# Design review: a minibinder against MsrB

The binder covers a surface of peptide methionine sulfoxide reductase MsrB that is built from loops and strands, with aromatic side chains and a methionine lying among polar and charged residues.

Target sequence: MKETKGTEKQDAPAEKSEEQWKEVLSKDQYIVLRQKGTEAPFTGKYYANKEKGTYLCAACGQELFSSDTKYDSGSGWPSFFKPLADDKVTLKEDHSHFMERTEVVCSRCGSHLGHVFDDGPKPTGKRFCMNSISMDFKKEE

Starting binder, 63 residues: DYIEERIRYLDELLAEGKLIPEQRRHVRYIRRLLVAIKSGRNDSPEAREEVRRAWKIAEKFYA

The predicted pose of the binder on its target:
């Protein structure tokens, strides 16, 4: 008797329970992606990355940002002036800690990526300030 | 206005150790403004507006 070669729902990460997320994410990834933590500034592996490619949600693999929109903000986190498409991220009001910020989450799985600010460069004026640990990088070439 | 709660949050930020020196200086500045307001030593519209201005800068310290 043979089990099916795979379950047809392996690519529906938004359906994972938090216990399932803990099984597939590292401890540090879980804290940031699922519990809205923040990595220390200037420590992320993509802060100074200048390679061409695509940044993906580390939890579910959705494409989020192109290296073409990445710029050096000096903030200590990788920064982008726009996502690949508006529907790749969801913007949520964030009033935690008596602050008024706009949280950026992956639109597919809801994982926390970082925040967006209005102090970015042209053409958008936006700074998508993302945690490196929330992303994977797929190099072009 | 949540002054005491804000002071506690700023103390948590300082204890966490993830702020660079300039950010630590800014957080301590906000904390000092809030303590002065709480004590009544400097509770004025100008002091409260300065807290709002300084707080907005601190909102940008984390991703």
């Amino acid at each position: 008797m043979k089990e099916t070669k795979g379950t047809e729902k392996q690519d529906a990460p938004a359906e994972k329970s938090e216990e399932q997320w803990k099984e597939v994410l590292s401890k540090d990834q879980y804290i940031v992606l699922r519990q809205k933590g923040t990595e220390a500034p200037f420590t992320g592996k993509y802060y100074a990355n200048k390679e061409k490619g695509t940044y993906l949600c580390a939890a579910c693999g959705q494409e989020l940002f192109s290296s073409d929109t990445k710029y050096d903000s000096g903030s200590g986190w990788p920064s982008f002036f726009k996502p690949l498409a508006d529907d790749k991220v969801t913007l949520k009001e964030d009033h935690s800690h008596f602050m008024e910020r706009t949280e950026v989450v992956c639109s597919r799985c809801g994982s926390h990526l970082g925040h967006v600010f209005d102090d970015g460069p042209k053409p958008t004026g936006k700074r998508f300030c993302m945690n490196s640990i929330s992303m994977d990088f797929k190099k072009e070439e | 206005d949540y002054i005491e709660e804000r002071i506690r949050y700023l103390d948590e930020l300082l204890a966490e150790g993830k702020l660079i020196p300039e950010q630590r200086r800014h957080v301590r500045y906000i904390r000092r403004l809030l303590v002065a307001i709480k004590s009544g030593r400097n509770d004025s519209p100008e002091a409260r507006e300065e807290v709002r201005r300084a707080w907005k800068i601190a909102e940008k310290f984390y991703a």

Nothing here comes from experiment; structures and binding effects alike are computational predictions.

In the starting model, the binder's first and third helices meet the target loop that carries His97, Phe98 and Met99. The binder's C-terminal tail reaches target Trp77 and Cys129, and a loop after its first helix touches target Thr38. Each mutant is compared with the parent sequence, meaning the best design so far, and its mutations are carried forward only if it improves on that sequence.

## 1. Positions 18 and 62

Arginine in place of Lys18, with methionine in place of Tyr62, makes predicted binding much weaker. Both original residues meet target Thr38, the lysine through a hydrogen bond to its backbone and the tyrosine through packing. The mutant cannot be placed reliably on the target, so its contacts are unknown, and neither mutation can be blamed alone.

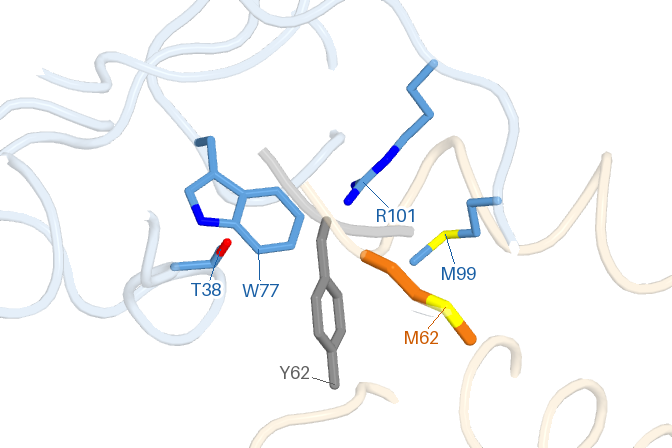
Methionine (new, orange) in place of binder Tyr62 (old, gray), with target Thr38, Trp77, Met99 and Arg101 in blue. Throughout, dashed lines are the polar contacts of just the one model drawn; the text goes by what most predictions agree on, which may be fewer bonds.

## 2. Positions 55 and 60

With alanine in place of Trp55 and arginine in place of Lys60, the binder is predicted to bind far less readily. In helix 3, Trp55 rests against target Phe98 and Met99 and hydrogen-bonds to the Phe98 backbone, while Lys60 lies against target Phe117 and forms a salt bridge with Asp119. No dependable pose emerges. Arginine preserves the charge, but alanine offers neither the indole's surface nor its hydrogen-bond donor, a plausible cost.

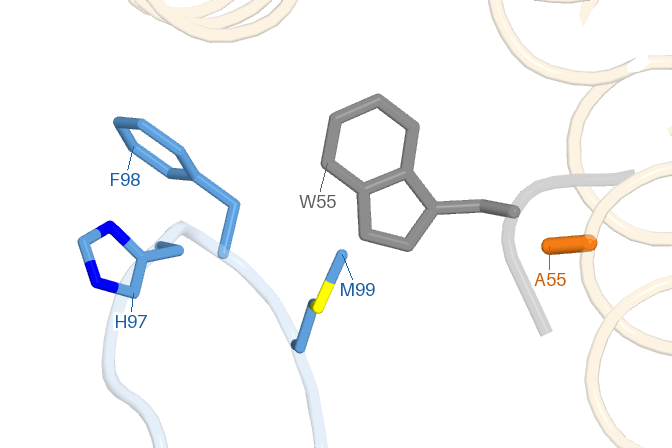
Alanine in place of binder Trp55, overlaid on the parent pose beside target His97, Phe98 and Met99.

## 3. Positions 62 and 63

Aspartate in place of Tyr62 and isoleucine in place of Ala63, when introduced into the parent sequence, are computed to be strongly unfavorable to binding. Ala63 fits against target Trp77 and Cys129, with a backbone hydrogen bond to target His115. The new arrangement is uncertain, but a branched side chain may crowd this spot, while aspartate trades an aromatic ring for a charge.

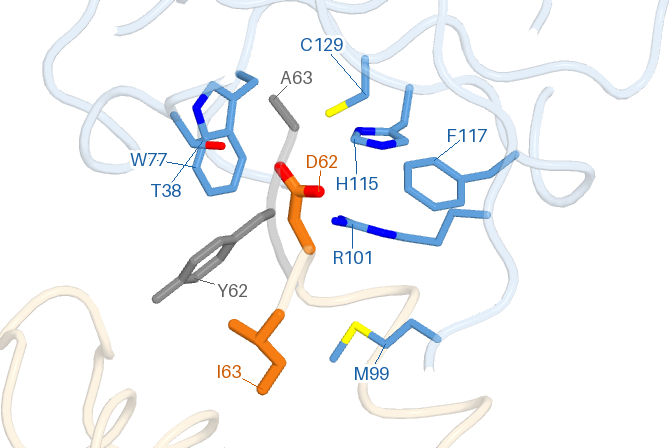
Aspartate and isoleucine at binder positions 62 and 63, superimposed on the parent pose near target Thr38, Trp77 and Cys129.

## 4. Positions 20 and 63

Phenylalanine in place of Ile20, with leucine in place of Ala63, weakens predicted binding. Ile20, in a binder loop, only grazes target Phe42, whereas Ala63 already sits against target Trp77 and Cys129. Both mutations add hydrophobic bulk, yet the modelled complex is unreliable, perhaps because there is too little room for it.

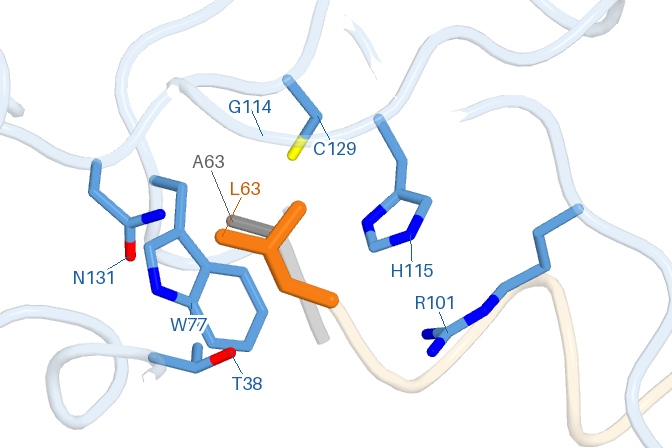
Leucine in place of binder Ala63, among target Trp77, His115, Cys129 and Asn131.

## 5. Positions 2 and 20

Given phenylalanine in place of both Tyr2 and Ile20, the binder is expected to bind less readily. Tyr2, in helix 1, leans on target Phe98 and loses only its hydroxyl. A ring at position 20 could in principle pair with target Phe42, but no trustworthy pose supports this, and the contacts leave the loss unexplained.

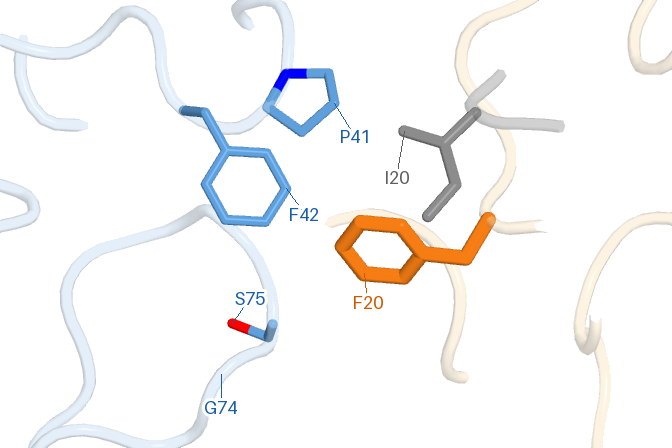
Phenylalanine in place of binder Ile20, near target Pro41 and Phe42.

## 6. Positions 60 and 63

Phenylalanine in place of Lys60 and asparagine in place of Ala63 appear highly unfavorable to modelled binding. Phenylalanine cannot keep the salt bridge to target Asp119, and asparagine brings a larger, polar group where a methyl meets target Trp77 and Cys129. Either could matter, since the mutant's placement is unresolved.

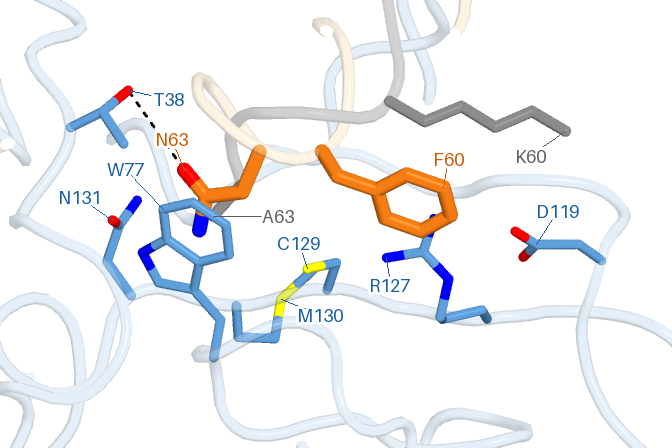
Phenylalanine and asparagine at binder positions 60 and 63, with target Trp77, Asp119, Arg127 and Cys129.

## 7. Positions 20 and 60

Valine in place of Ile20, with proline in place of Lys60, makes computed binding weaker. Valine shortens a side chain that scarcely reaches target Phe42. Proline removes the charge facing target Asp119 and, lacking a backbone NH, may distort the end of helix 3, although the model is too uncertain to confirm this.

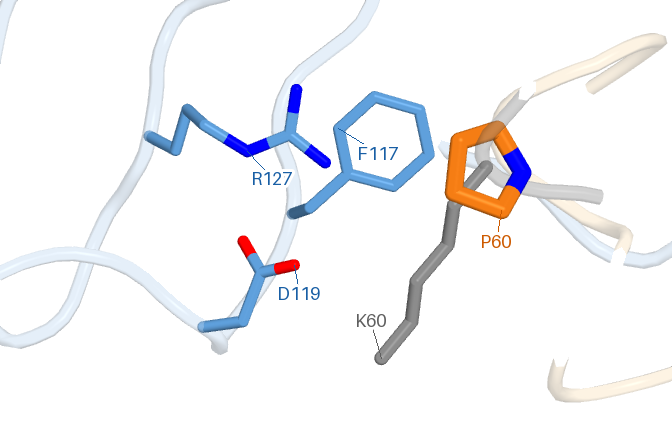
Proline in place of binder Lys60, laid over the parent pose with target Phe117, Asp119 and Arg127.

## 8. Positions 2 and 59

With asparagine in place of Tyr2 and isoleucine in place of Glu59, the binder is predicted to engage the target much less readily. Glu59, in helix 3, lies along target Met99, Glu100 and Arg101 and hydrogen-bonds to the Glu100 backbone. Isoleucine's side chain cannot form that bond, and asparagine gives up the ring beside target Phe98. Together these losses may explain why no clear pose is found.

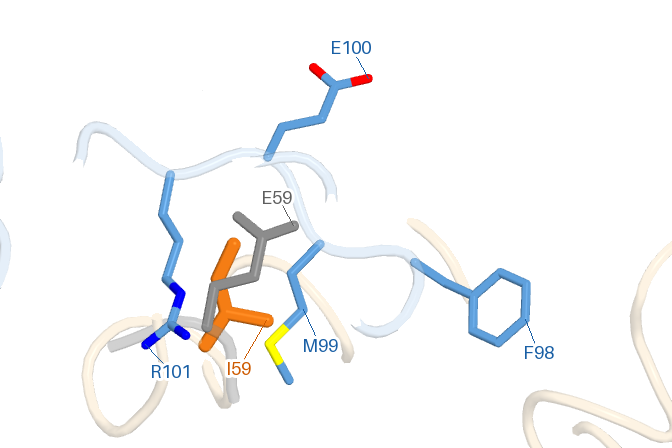
Isoleucine in place of binder Glu59, overlaid on the parent pose beside target Met99, Glu100 and Arg101.

## 9. Positions 18 and 55

Asparagine in place of Lys18 and phenylalanine in place of Trp55 are predicted to be very unfavorable to binding. The original residues hydrogen-bond to the target backbone at Thr38 and Phe98, respectively. New contacts cannot be assigned, but asparagine may be too short to reach, and phenylalanine, though aromatic, lacks the indole NH.

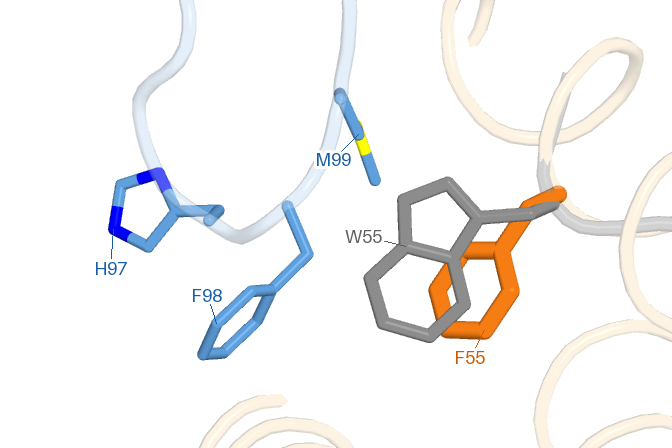
Phenylalanine in place of binder Trp55, with target His97, Phe98 and Met99.

## 10. Positions 59 and 60

Aspartate in place of Glu59, with asparagine in place of Lys60, makes modelled binding far weaker. Both side chains shorten, and the positive partner of target Asp119 disappears. The binder's position is left in doubt; reaching the target's Glu100 backbone and Phe117 ring may require the longer residues.

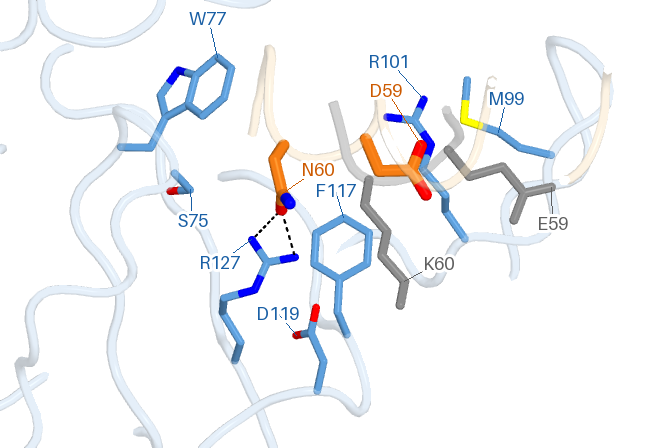
Aspartate and asparagine at binder positions 59 and 60, near target Met99, Arg101, Phe117 and Asp119.

## 11. Positions 9 and 63

Carrying leucine in place of Tyr9 and histidine in place of Ala63, the binder is expected to bind far less readily. Helix 1 loses the ring that meets target His97, while the tail gains one where alanine adjoins target Trp77 and Cys129. No convincing pose results. Crowding at position 63 is again plausible, though the second mutation confounds that reading.

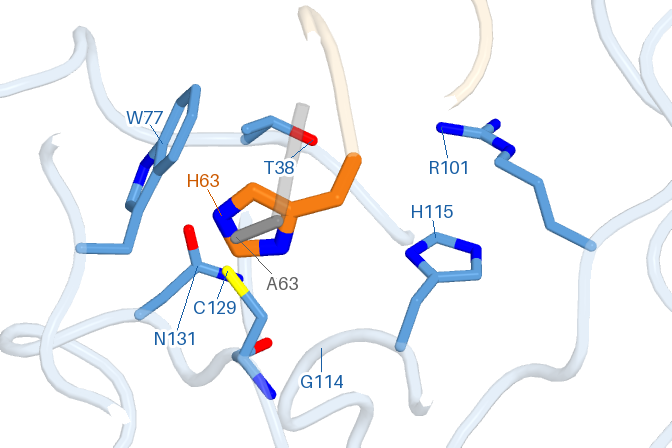
Histidine in place of binder Ala63, among target Trp77, His115 and Cys129.

## 12. Positions 5 and 61

In the parent sequence, arginine in place of Glu5 and tyrosine in place of Phe61 seem unfavorable to predicted binding. Glu5, in helix 1, contacts target Phe98, and Phe61, in helix 3, just brushes target Trp77. The mutations reverse a charge and add a hydroxyl, but without a reliable structure the cause stays open.

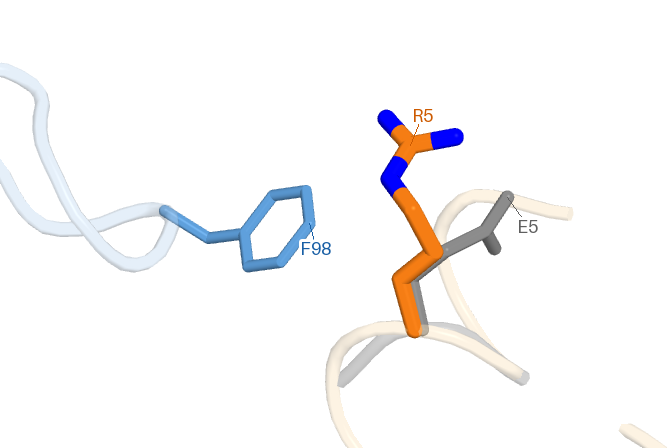
Arginine in place of binder Glu5, superimposed on the parent pose next to target Phe98.

## 13. Positions 2 and 59

Valine in place of both Tyr2 and Glu59 weakens computed binding. Valine is short, branched and a modest helix former. It probably covers target Phe98 less well than tyrosine, and it cannot reproduce glutamate's hydrogen bond to target Glu100. The mutant's own contacts remain undetermined.

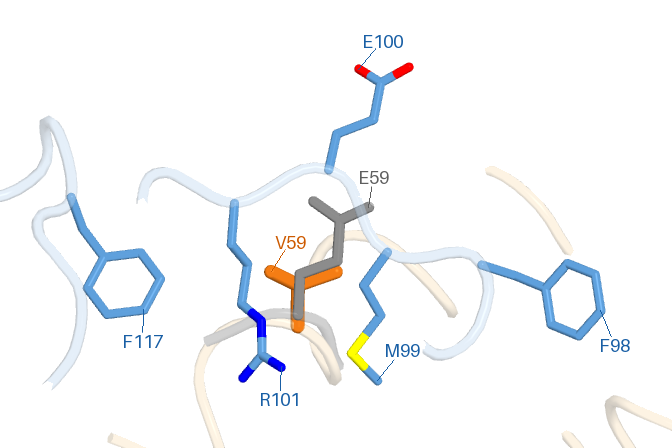
Valine in place of binder Glu59, with target Met99, Glu100 and Arg101.

## 14. Positions 5 and 18

With glutamine in place of Glu5 and arginine in place of Lys18, the binder is predicted to bind more readily. Gln5 keeps the contact with target Phe98 while shedding a charge, which may suit that nonpolar ring. Arg18 lies against target Ala40 and Pro41 instead of bonding to Thr38.

Elsewhere, binder Tyr9 gains contact with target Met99, and binder Lys60 and Tyr62 form backbone hydrogen bonds to target Arg127 and Arg101, respectively. Lys60 loses its salt bridge, and Tyr62 leaves target Thr38. Arg18 also appears in mutant 1, so the accompanying mutation evidently matters. This mutant becomes the parent sequence.

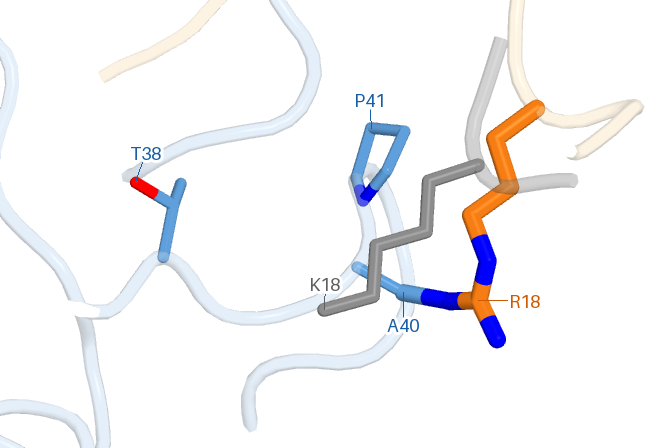
Arginine in place of binder Lys18, beside target Thr38, Ala40 and Pro41.

## 15. Positions 5 and 18

Methionine in place of Gln5 and leucine in place of Arg18 are computed to be strongly favorable to binding. Met5 still meets target Phe98, now with a flexible, sulfur-containing chain of a kind that packs well on aromatic rings. Leu18 settles against target Thr38 rather than Ala40 and Pro41.

Binder Tyr62 adds packing with target Met99 and Arg101, while binder Tyr9 leaves Met99 and Ala63 loses its bond to target His115. Better nonpolar matching is a reasonable inference, though the two contributions cannot be separated. Both mutations pass into the parent sequence.

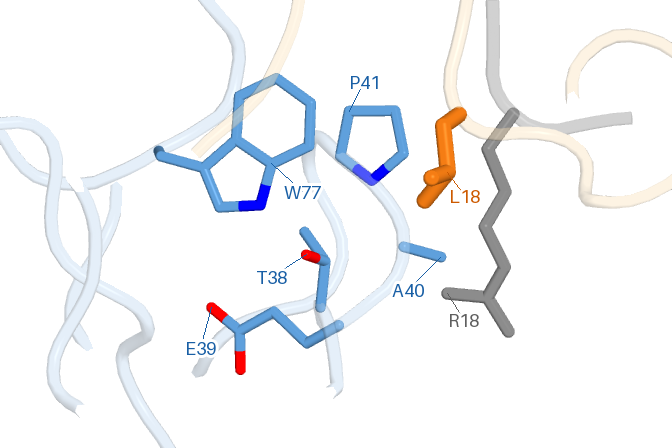
Leucine in place of binder Arg18, with the old binder overlaid on the new pose near target Thr38, Ala40 and Pro41.

## 16. Positions 20 and 59

Histidine in place of Ile20, with arginine in place of Glu59, makes predicted binding much weaker. Ile20 now rests against target Phe42, where histidine would be a more polar partner. Arginine replaces the hydrogen-bonding glutamate with a positive charge near target Arg101. Repulsion is possible, but the mutant has no well-defined placement to show it.

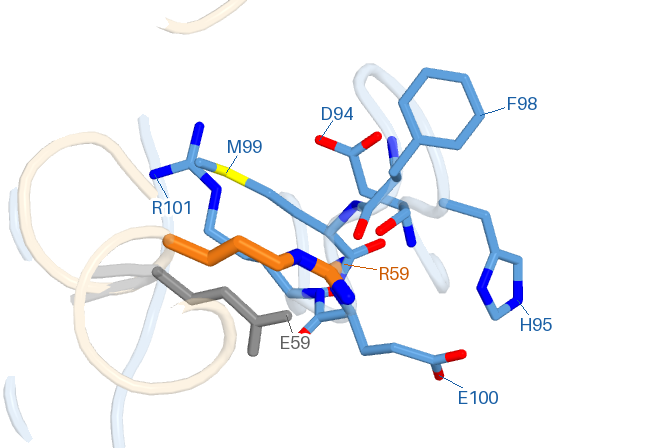
Arginine in place of binder Glu59, laid over the parent pose with target Met99, Glu100 and Arg101.

## 17. Positions 18 and 63

Given tyrosine in place of Leu18 and phenylalanine in place of Ala63, the binder is expected to bind much less readily. In the parent sequence both positions converge on target Thr38, Leu18 by packing and Ala63 by a backbone hydrogen bond, with Ala63 still against target Trp77 and Cys129. Two rings may overfill this region, consistent with the lack of a credible pose.

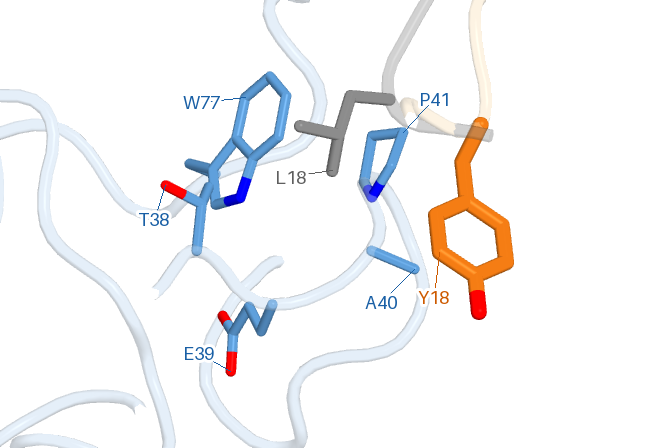
Tyrosine in place of binder Leu18, overlaid on the parent pose near target Thr38, Ala40 and Trp77.

## 18. Positions 60 and 62

Tyrosine in place of Lys60 and phenylalanine in place of Tyr62 appear unfavorable to modelled binding. Tyr60 keeps target Phe117, touches Asp119 and hydrogen-bonds to Asp118, but the backbone bond to target Arg127 is gone. Phe62 retains target Trp77 while losing the packing on Met99 and Arg101 and the backbone bond to Arg101.

Binder Leu18 gains target Ala40, and Ala63 recovers its bond to target His115. These additions apparently do not offset the losses, and the parent sequence stands.

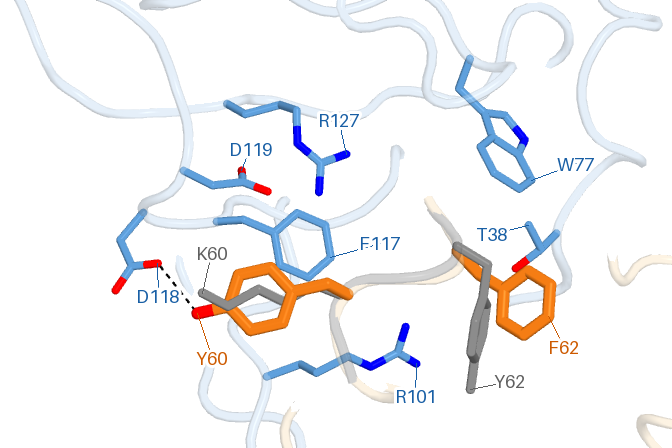
Tyrosine and phenylalanine at binder positions 60 and 62, with target Trp77, Arg101, Phe117, Asp118 and Arg127.

## What this target wants

The best design is mutant 15, which differs from the start by methionine in place of Glu5 and leucine in place of Lys18. Its predicted binding is far stronger, and its interface is modelled with confidence.

Final binder: DYIEMRIRYLDELLAEGLLIPEQRRHVRYIRRLLVAIKSGRNDSPEAREEVRRAWKIAEKFYA

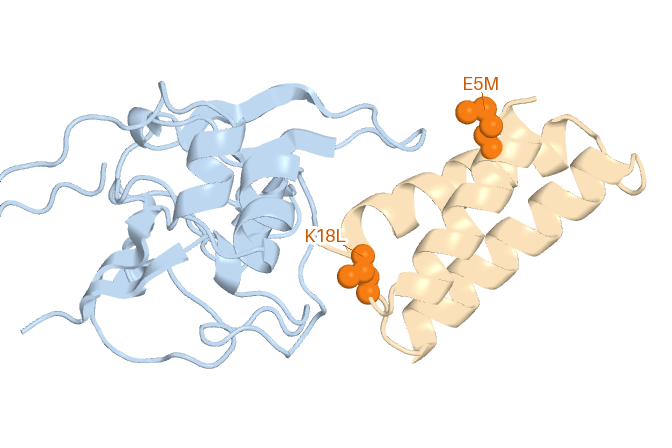
The final complex, with the target pale blue, the binder pale orange and the changed side chains, Met5 and Leu18, as orange spheres.

The predictions favor surrounding target Phe98 with binder Tyr2, Met5, Arg6 and Trp55, with Tyr9 against target His97. They also favor medium-sized aliphatic residues in the binder loop, Leu18 against target Thr38 and Ile20 against target Phe42.

In helix 3, they favor an indole at position 55 and glutamate at 59, each combining packing with a hydrogen bond to the target backbone. Lysine remains preferred at 60, against target Phe117, even without its salt bridge. The tail does best with tyrosine at 62, spanning target Trp77, Met99 and Arg101, and a small alanine at 63 beside target Cys129.

The predictions argue against enlarging position 63, shrinking 55, replacing Glu59, Lys60 or Tyr62, and putting rings at 18 or 20. Because every mutant carries two mutations, and most lack a reliable pose, these preferences for individual positions remain inferences.